# Fitting a nanobody to the helices of an Hpt domain

A proline is an unusual thing to find in a helix. Its ring closes onto the backbone, removing a hydrogen bond donor and presenting a small nonpolar knob. One such proline lay among alanines, an isoleucine and several glutamates on the target of this design run, an Hpt domain-containing protein from Parvularcula.

The target sequence: MGQIIDDEQITMLVQGAGVEAVIPILEAYWESNDELTAALEKGISAESPTDIAATAHGLKGSSANLGAMLVADRAKEIELAAKSGDLNMVRELFQKLPKDIAETRTAFDAIIESAAA

The starting nanobody: QVQLVEYGGGSVQAGGYLRLSCVASGSIEIFDYMGWYRQAPGKERELVASITRFGTTRYADSVKGRFTISRDNAKNTVYLQMNSLKPEDTAVYYCAAVDLAGDFSLYWGQGTQVTVSS

Predicted complex (target, then binder):
Amino acid sequence: MGQIIDDEQITMLVQGAGVEAVIPILEAYWESNDELTAALEKGISAESPTDIAATAHGLKGSSANLGAMLVADRAKEIELAAKSGDLNMVRELFQKLPKDIAETRTAFDAIIESAAA
Amino acid sequence: QVQLVEYGGGSVQAGGYLRLSCVASGSIEIFDYMGWYRQAPGKERELVASITRFGTTRYADSVKGRFTISRDNAKNTVYLQMNSLKPEDTAVYYCAAVDLAGDFSLYWGQGTQVTVSS
């Protein structure tokens, strides 16, 4: 199974901007994640592979950039399924996304708690 | 290529006010995170205030109620309104920004000096 997070990017952010910068940057990520997840749902409801693929691509990029690898990997699967026109696979994968996000949030929270101690 | 430039620093007496601005130039239209940091002589750089693309703000306890961060996405600019200034606010103030959707780049300005005399 792939990693939930890669903490290399968070470590570099701590070194460059300090640990107190991590909290608001993660908050910015979670807000962006919420927007993109809602847009994915809209694209799925509209049965628009183009909208789904574009939105999934954005989620994949921002997640990978931060080291949210579980979410990035799921978004990649959704993007590829949308590009192939397989809307049933998209729906199946999207149903798994809330758990992926919850696990990722828990993993980042643990890093923050450890760095703040 | 992105550049951040801070404006509005200067010297004021305690109790005074200043407004800093940070203008971003380059290809990125909206940053997911923009923040103001400061570094006083002999101290580590600290986060003063931050604002997300969606307007969520955070403040250091030492400035809460006195400083206000805001952004104007049309001008690609973030502001720090600093009221009721104290000598301990004396520092070089830096603007920072992050674009999570593009590449993972942490951008910094060159800083602007704020000096508050008693």
């Amino acid at each position: 199974m792939g990693q939930i997070i890669d903490d290399e990017q968070i470590t570099m952010l701590v070194q460059g901007a300090g640990v107190e910068a991590v909290i608001p940057i993660l908050e910015a990520y979670w807000e962006s994640n919420d927007e993109l997840t809602a847009a994915l749902e809209k694209g799925i409801s509209a049965e628009s592979p183009t909208d789904i693929a574009a939105t999934a691509h954005g989620l994949k990029g921002s997640s990978a950039n931060l080291g949210a690898m579980l979410v990035a990997d799921r978004a990649k699967e959704i993007e590829l399924a949308a590009k192939s026109g397989d809307l049933n696979m998209v729906r199946e994968l999207f149903q798994k996304l809330p758990k992926d996000i919850a696990e990722t949030r828990t993993a980042f929270d643990a890093i923050i708690e450890s760095a703040a101690a | 290529q992105v550049q951040l430039v801070e404006y509005g620093g200067g010297s004021v007496q305690a109790g005074g006010y200043l407004r800093l601005s940070c203008v971003a130039s380059g290809s990125i239209e909206i940053f997911d995170y923009m923040g103001w940091y400061r570094q006083a002589p002999g101290k580590e750089r600290e986060l003063v205030a931050s604002i997300t693309r969606f307007g969520t703000t955070r403040y250091a306890d030492s400035v809460k109620g006195r400083f206000t961060i805001s952004r104007d996405n049309a001008k690609n600019t973030v502001y720090l309104q600093m009221n009721s200034l104290k000598p301990e606010d004396t520092a070089v103030y830096y603007c920072a920004a992050v674009d999570l959707a593009g590449d993972f780049s942490l951008y910094w300005g060159q800083g602007t000096q704020v000096t508050v005399s008693s």

All structures and changes in binding described here were computed rather than measured, so they may be mistaken. A script chose the replacements, and each variant was compared with the parent sequence, the best design up to that point. Residues are numbered sequentially along each chain, without an antibody numbering scheme. Replacements were always in the nanobody, whose binding loops are called CDR1, CDR2 and CDR3.

## 1. Leucine at 56, glutamate at 106

The first variant put leucine in place of Thr56 in CDR2 and glutamate in place of Leu106 in CDR3. The threonine had rested on the target's Glu27 and hydrogen-bonded to its Glu31, while Leu106 had covered target Ala17.

Computed binding went down sharply, and the nanobody could not be placed reliably. Losing a hydrogen bond and bringing a charge to a nonpolar spot were both plausible causes.

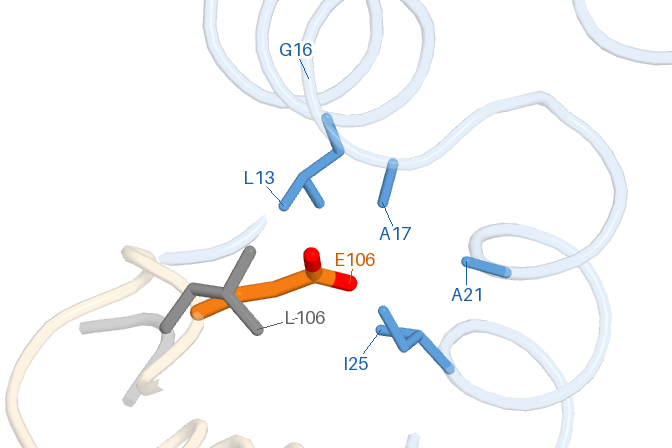
Glutamate in place of Leu106, with the old side chain in gray, the new one in orange and target residues, including Gly16 and Ala17, in blue. Each close-up shows one of several predicted models, with close polar atoms joined by dashes; the description keeps to bonds found in a majority of the models.

## 2. Isoleucine at 50, leucine at 54

CDR2 received isoleucine in place of Ser50, which had touched the target's Pro24, and leucine in place of Phe54, which had lain across target Glu31 and Glu35.

The pair sent computed binding far down, leaving no trustworthy arrangement to inspect. Isoleucine may have crowded the proline, or leucine may have covered the helix less well than a broad ring.

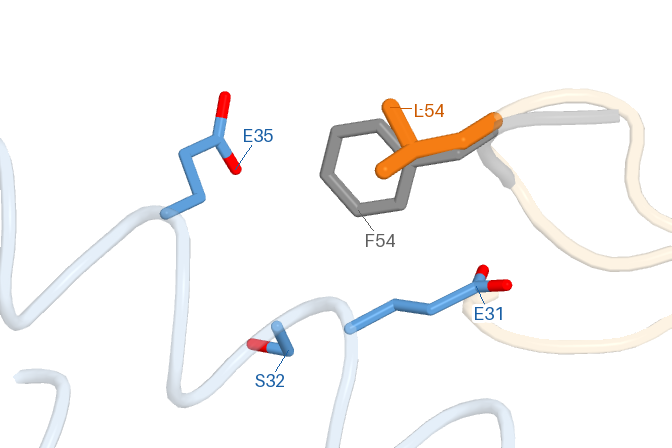
Leucine in place of Phe54, laid onto the parent's pose beside target Glu31, Ser32 and Glu35.

## 3. Phenylalanine at 33

Phenylalanine in place of Tyr33 removed just a hydroxyl from a CDR1 ring that had sat against the target's Pro24 and Ile25.

Computed binding went up, and this variant became the parent sequence. The ring kept its partners while the nanobody's framework shifted: Tyr37 moved from target Ala21 to Ala17, hydrogen-bonding to that residue's backbone, and Leu47 settled on Ala21. In CDR3, Phe104 lost touch with target Leu13. The nonpolar patch probably suited a ring with no hydroxyl to satisfy.

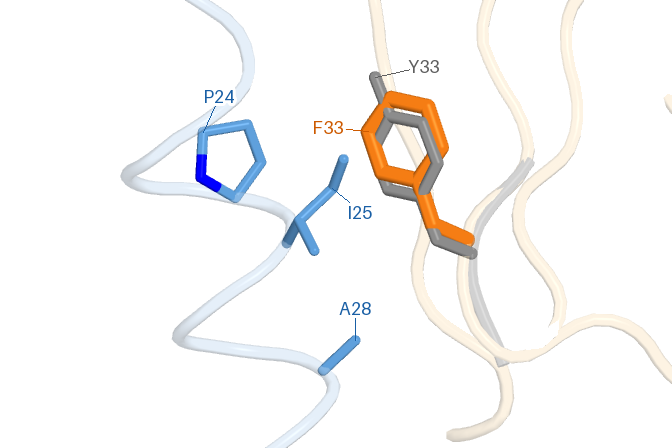
Phenylalanine in place of Tyr33, with target Pro24, Ile25 and Ala28.

## 4. Lysine at 58

Next came lysine in place of Arg58. This CDR2 arginine had stretched along the target's Ile23, Pro24 and Glu27, forming a salt bridge with the glutamate.

Computed binding went down steeply, with no dependable model of the complex. Keeping the positive charge was evidently not enough. Shape may have mattered more, since arginine ends in a flat group that can lie against a proline, and lysine does not.

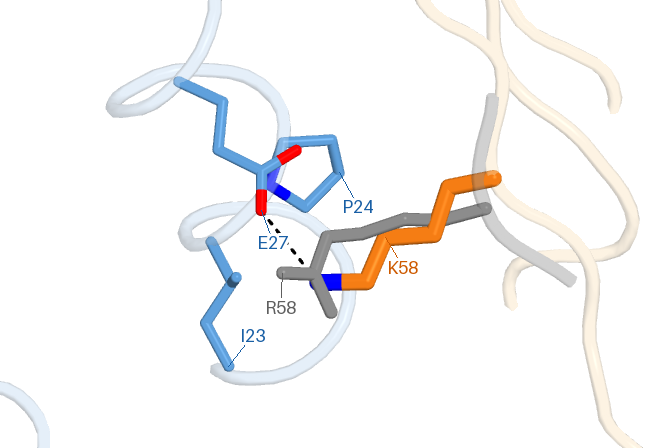
Lysine in place of Arg58, near target Ile23, Pro24 and Glu27.

## 5. Methionine at 33, aspartate at 53

This variant combined methionine in place of Phe33, the ring on target Pro24 and Ile25, with aspartate in place of Arg53, the CDR2 salt-bridge partner of target Glu35.

Computed binding went a long way down, and the nanobody's position became uncertain. Aspartate would be expected to repel the glutamate, although trading a rigid ring for a flexible chain could also have contributed.

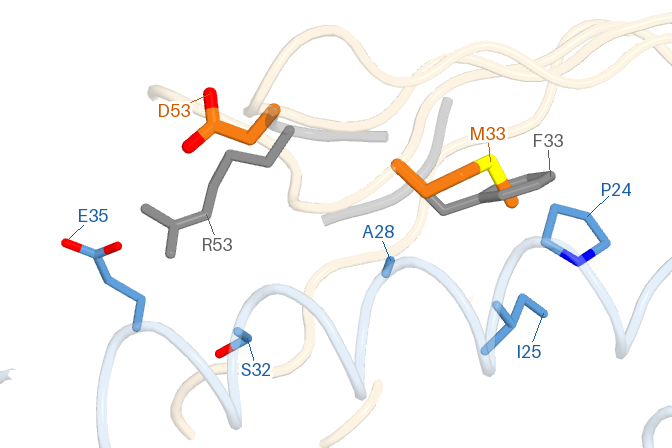
Methionine in place of Phe33 and aspartate in place of Arg53, with target Pro24, Ile25 and Glu35.

## 6. Isoleucine at 98, glutamine at 101

CDR3 took isoleucine in place of Val98, which had leaned on the target's Ile25, and glutamine in place of Ala101, which had only grazed target Asn65.

Computed binding went up, and both replacements were carried forward. Ile98 stayed on Ile25, while Gln101 brushed the target's Ser32, Leu36, Gly58, Ser62 and Asn65. The nanobody's Leu100 also reached target Ala28. The larger side chains may have filled spare room, though their separate contributions were unknown.

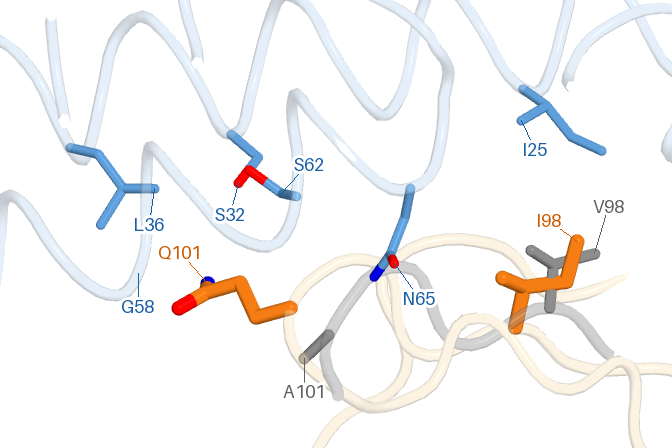
Glutamine in place of Ala101 and isoleucine in place of Val98, with target Ile25, Gly58, Ser62 and Asn65.

## 7. Histidine at 56, asparagine at 100, methionine at 106

The replacements were histidine in place of Thr56, asparagine in place of Leu100 and methionine in place of Leu106. Thr56 had hydrogen-bonded to target Glu31, and Leu106 had covered target Gly16 and Ala17. Leu100 had nestled against the target's Ala28 and Tyr29, with a backbone hydrogen bond to its Asn65.

Computed binding went down heavily, and no clear binding mode emerged. A polar amide at the greasy position 100 was a reasonable suspect, but that change was never tested alone.

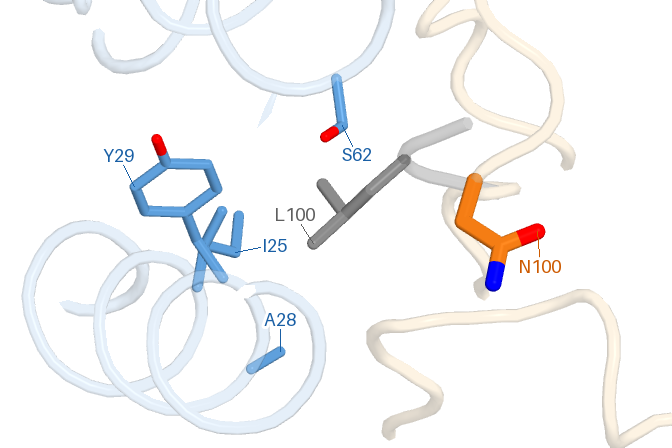
Asparagine in place of Leu100, laid onto the parent's pose among target Ile25, Ala28, Tyr29 and Ser62.

## 8. Tyrosines at 50 and 56

Tyrosine went in place of both Ser50, by then only skimming the target's Pro24, and Thr56, the hydrogen-bond partner of target Glu31.

This drove computed binding far down. No reliable contacts could be read, but the bulky rings may not have fitted where small side chains had been.

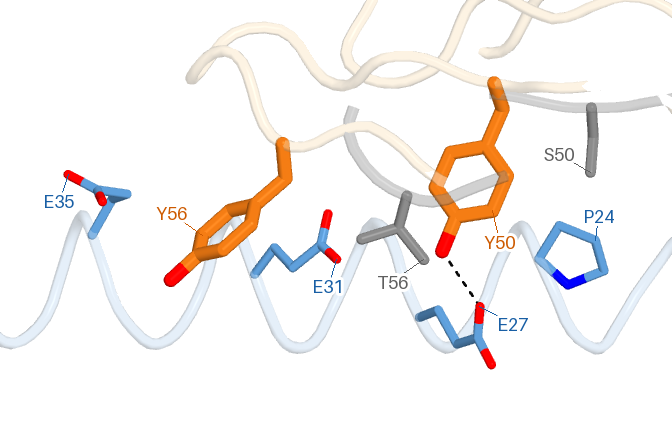
Tyrosines in place of Ser50 and Thr56, with target Pro24, Glu27, Glu31 and Glu35.

## 9. Leucines at 52 and 101

This variant had leucine in place of Thr52 in CDR2 and leucine in place of Gln101. The threonine had touched target Ala28 and hydrogen-bonded to target Glu31. The glutamine had made glancing contacts around the target's Gly58 and Ser62.

Computed binding went down. Leu52 spread over target Pro24, Glu27, Ala28 and Glu31, and Leu101 met target Ser62. The wider contact perhaps failed to repay the loss of threonine's hydrogen bond.

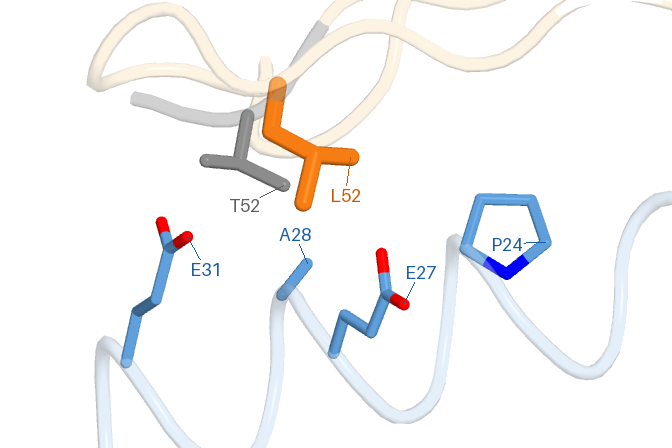
Leucine in place of Thr52, with target Pro24, Glu27, Ala28 and Glu31.

## 10. Histidine at 58, asparagine at 105

Histidine in place of Arg58 came with asparagine in place of Ser105. The arginine had lain on target Ile23 and Pro24 and paired with target Glu27, whereas the CDR3 serine had no lasting partner.

Up went computed binding, giving a new parent sequence. His58 touched Pro24 and Glu27 without a salt bridge, and Asn105 found no steady contact. The nanobody's Thr52 and Thr56 closed in on target Glu27, and its Gln101 on target Gly58. A compact, flat ring may have let CDR2 sit closer, though an indirect effect of Asn105 remained possible.

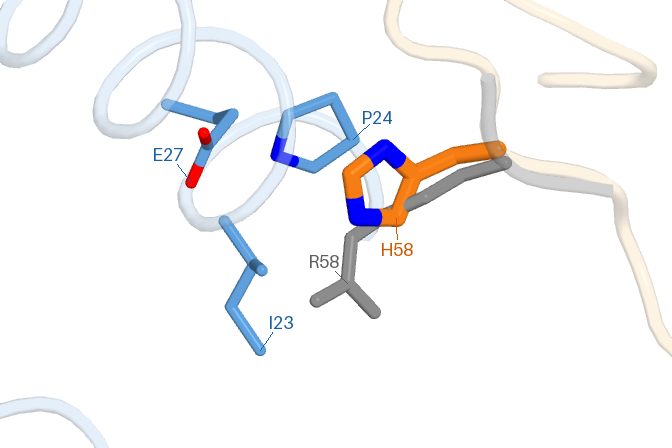
Histidine in place of Arg58, beside target Ile23, Pro24 and Glu27.

## 11. Valine at 102, serine at 104, proline at 106

CDR3 received valine in place of Gly102, serine in place of Phe104 and proline in place of Leu106. The glycine's backbone had hydrogen-bonded to target Asn65. The phenylalanine had touched target Leu13, Asn65 and Leu66, and the leucine target Gly16 and Ala17.

Computed binding went up, and all three joined the parent sequence. Val102 kept the backbone bond and Pro106 kept leucine's partners, but Ser104 only brushed Leu13 and Asn65. The nanobody's Arg53 gained a hydrogen bond to target Ser32, while its Thr52 left target Glu27 and its Leu100 left target Ala28. These contacts did not readily explain the gain. Valine and proline might have stiffened the loop in a useful shape.

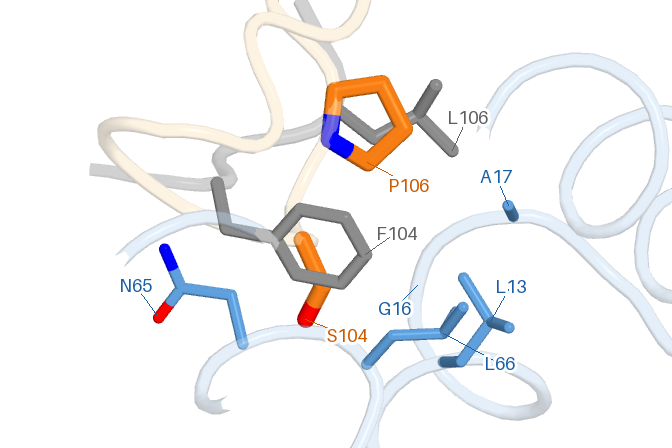
Serine in place of Phe104 and proline in place of Leu106, with target Leu13, Gly16, Ala17, Asn65 and Leu66.

## 12. Asparagine at 32, isoleucine at 52, proline at 105

This variant put asparagine in place of Asp32 in CDR1, isoleucine in place of Thr52 and proline in place of Asn105. Asp32 had grazed target Ala28 and Ser32, and Asn105 target Met12 and Gly16. Thr52 had sat on Ala28 and bonded to target Glu31.

Computed binding moved down. Asn32 kept the same light contacts, and Pro105 had no steady ones. Ile52 touched target Glu27, Ala28 and Glu31, but neither it nor Thr56 hydrogen-bonded to Glu31. Bonds from Leu47 to target Glu20 and from Arg53 to target Ser32 also vanished. These losses probably outweighed a new bond from the nanobody's Phe54 backbone to Glu31.

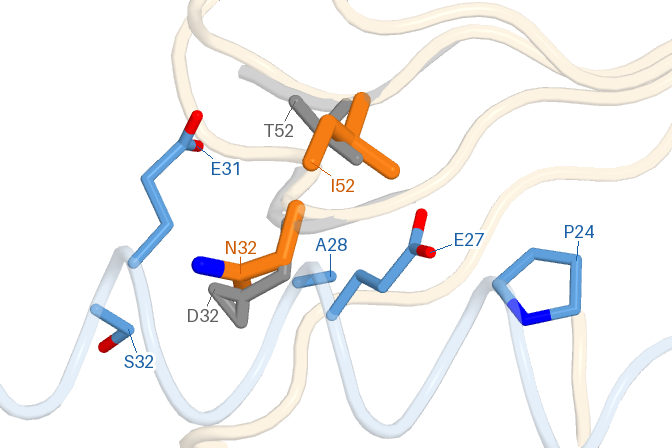
Isoleucine in place of Thr52 and asparagine in place of Asp32, with target Glu27, Ala28, Glu31 and Ser32.

## 13. Threonine at 33, leucine at 98, asparagine at 101

Threonine went in place of Phe33, leucine in place of Ile98 and asparagine in place of Gln101. Phe33 and Ile98 had shared the target's Ile25, with the ring also on its Pro24, while Gln101 had rested on target Gly58.

Computed binding went down by a wide margin, and the complex had no convincing geometry. Stripping cover from the nonpolar patch was a likely cause, though no single replacement could be blamed.

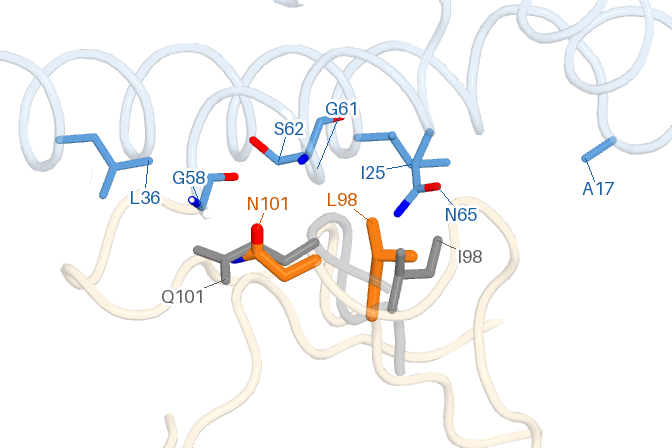
Asparagine in place of Gln101 and leucine in place of Ile98, with target Ile25, Gly58, Ser62 and Asn65.

## 14. Methionine at 54, arginine at 58

Here methionine stood in place of Phe54, which had spanned target Glu31 and Glu35, and arginine returned in place of His58, which had touched target Pro24.

Computed binding held about level, and the parent sequence stayed. Arg58 kept Pro24 and restored the salt bridge to target Glu27, while Met54 reached only Glu31. The effects may have cancelled, or both may have been small.

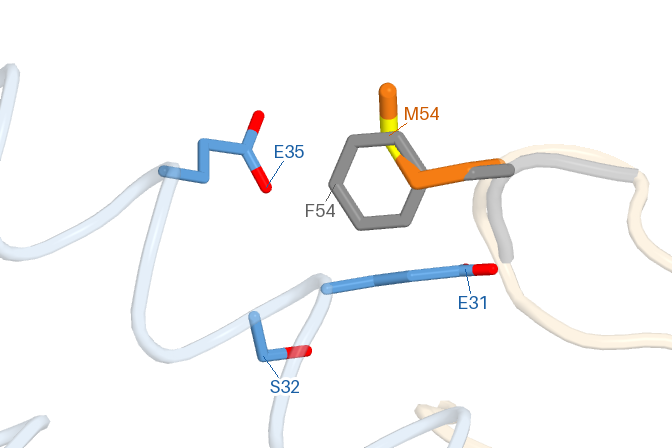
Methionine in place of Phe54, with target Glu31, Ser32 and Glu35.

## 15. Histidine at 56, isoleucine at 58

CDR2 took histidine in place of Thr56, which had bonded to target Glu31, and isoleucine in place of His58, the neighbor of target Pro24.

Together they brought computed binding down. Each newcomer kept its predecessor's contact, and the nanobody added others, including Phe33 on target Ala21. However, Thr52 lost its hydrogen bond to Glu31 and Ile98 left target Ile25, suggesting a shift to a poorer overall fit.

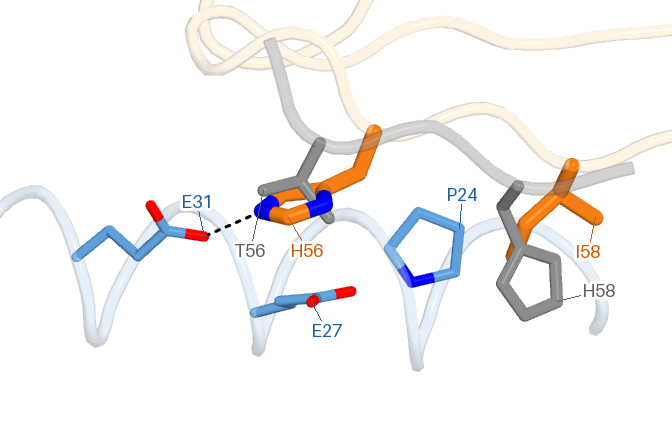
Histidine in place of Thr56 and isoleucine in place of His58, with target Pro24, Glu27 and Glu31.

## 16. Lysine at 56, leucine at 101, histidine at 105

This variant carried lysine in place of Thr56, leucine in place of Gln101 and histidine in place of Asn105. The old residues had, respectively, bonded to target Glu31, rested on target Gly58 and skimmed target Met12 and Gly16.

Computed binding went down. Lys56 formed a salt bridge with target Glu27, Leu101 kept Gly58 and added a backbone bond to target Asn65, and His105 grazed Gly16. The added bonds did not account for the result, but leaving Glu31 may have been costly.

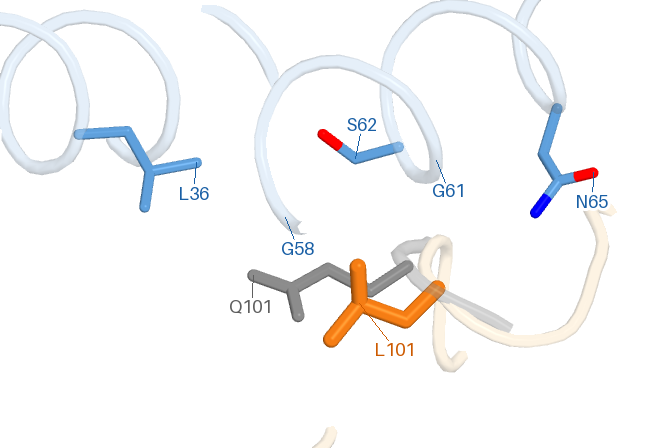
Leucine in place of Gln101, with target Leu36, Gly58, Ser62 and Asn65.

## What the predictions favored

The best design was variant 11, whose computed binding was far above that of the start. It had acquired Phe33, His58, Ile98, Gln101, Val102, Ser104, Asn105 and Pro106.

Its sequence: QVQLVEYGGGSVQAGGYLRLSCVASGSIEIFDFMGWYRQAPGKERELVASITRFGTTHYADSVKGRFTISRDNAKNTVYLQMNSLKPEDTAVYYCAAIDLQVDSNPYWGQGTQVTVSS

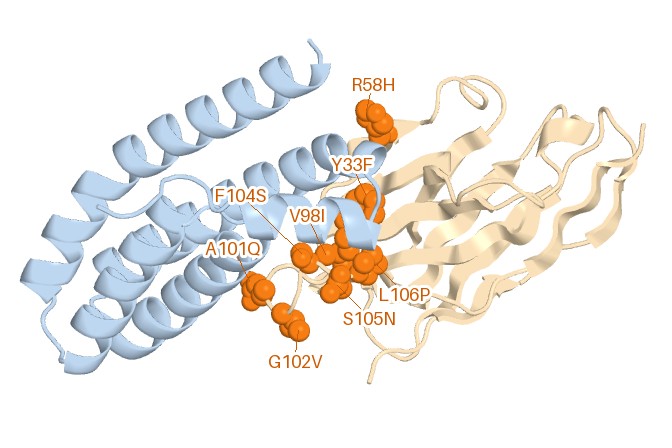
The final complex, with the target in pale blue, the nanobody in pale orange and side chains that differ from the start as orange spheres.

The predictions favored close cover for the target's nonpolar Pro24 and Ile25: phenylalanine at nanobody position 33, branched hydrophobic residues at 98 and 100, and a flat side chain, histidine or arginine, at 58. Of the retained replacements, only Phe33 was tested alone.

Along the target's acidic stretch, they favored small hydrogen bond donors at 52 and 56 for Glu31, arginine at 53 for Glu35, and a sizeable nonpolar residue at 54. Elsewhere, the nanobody's Tyr37, Leu47 and Pro106 covered the target helix from Gly16 to Ala21, Gln101 reached target Gly58, and the backbone at 100 and 102 held target Asn65. A large ring at 104 was dispensable in the remodelled loop.

The clearest thing to avoid was lysine at 58. With less certainty, because these changes came in combinations, the predictions also disfavored enlarging Ser50, Thr52 or Thr56, removing the ring at 33, making position 100 polar, and placing a negative charge at 53 or 106.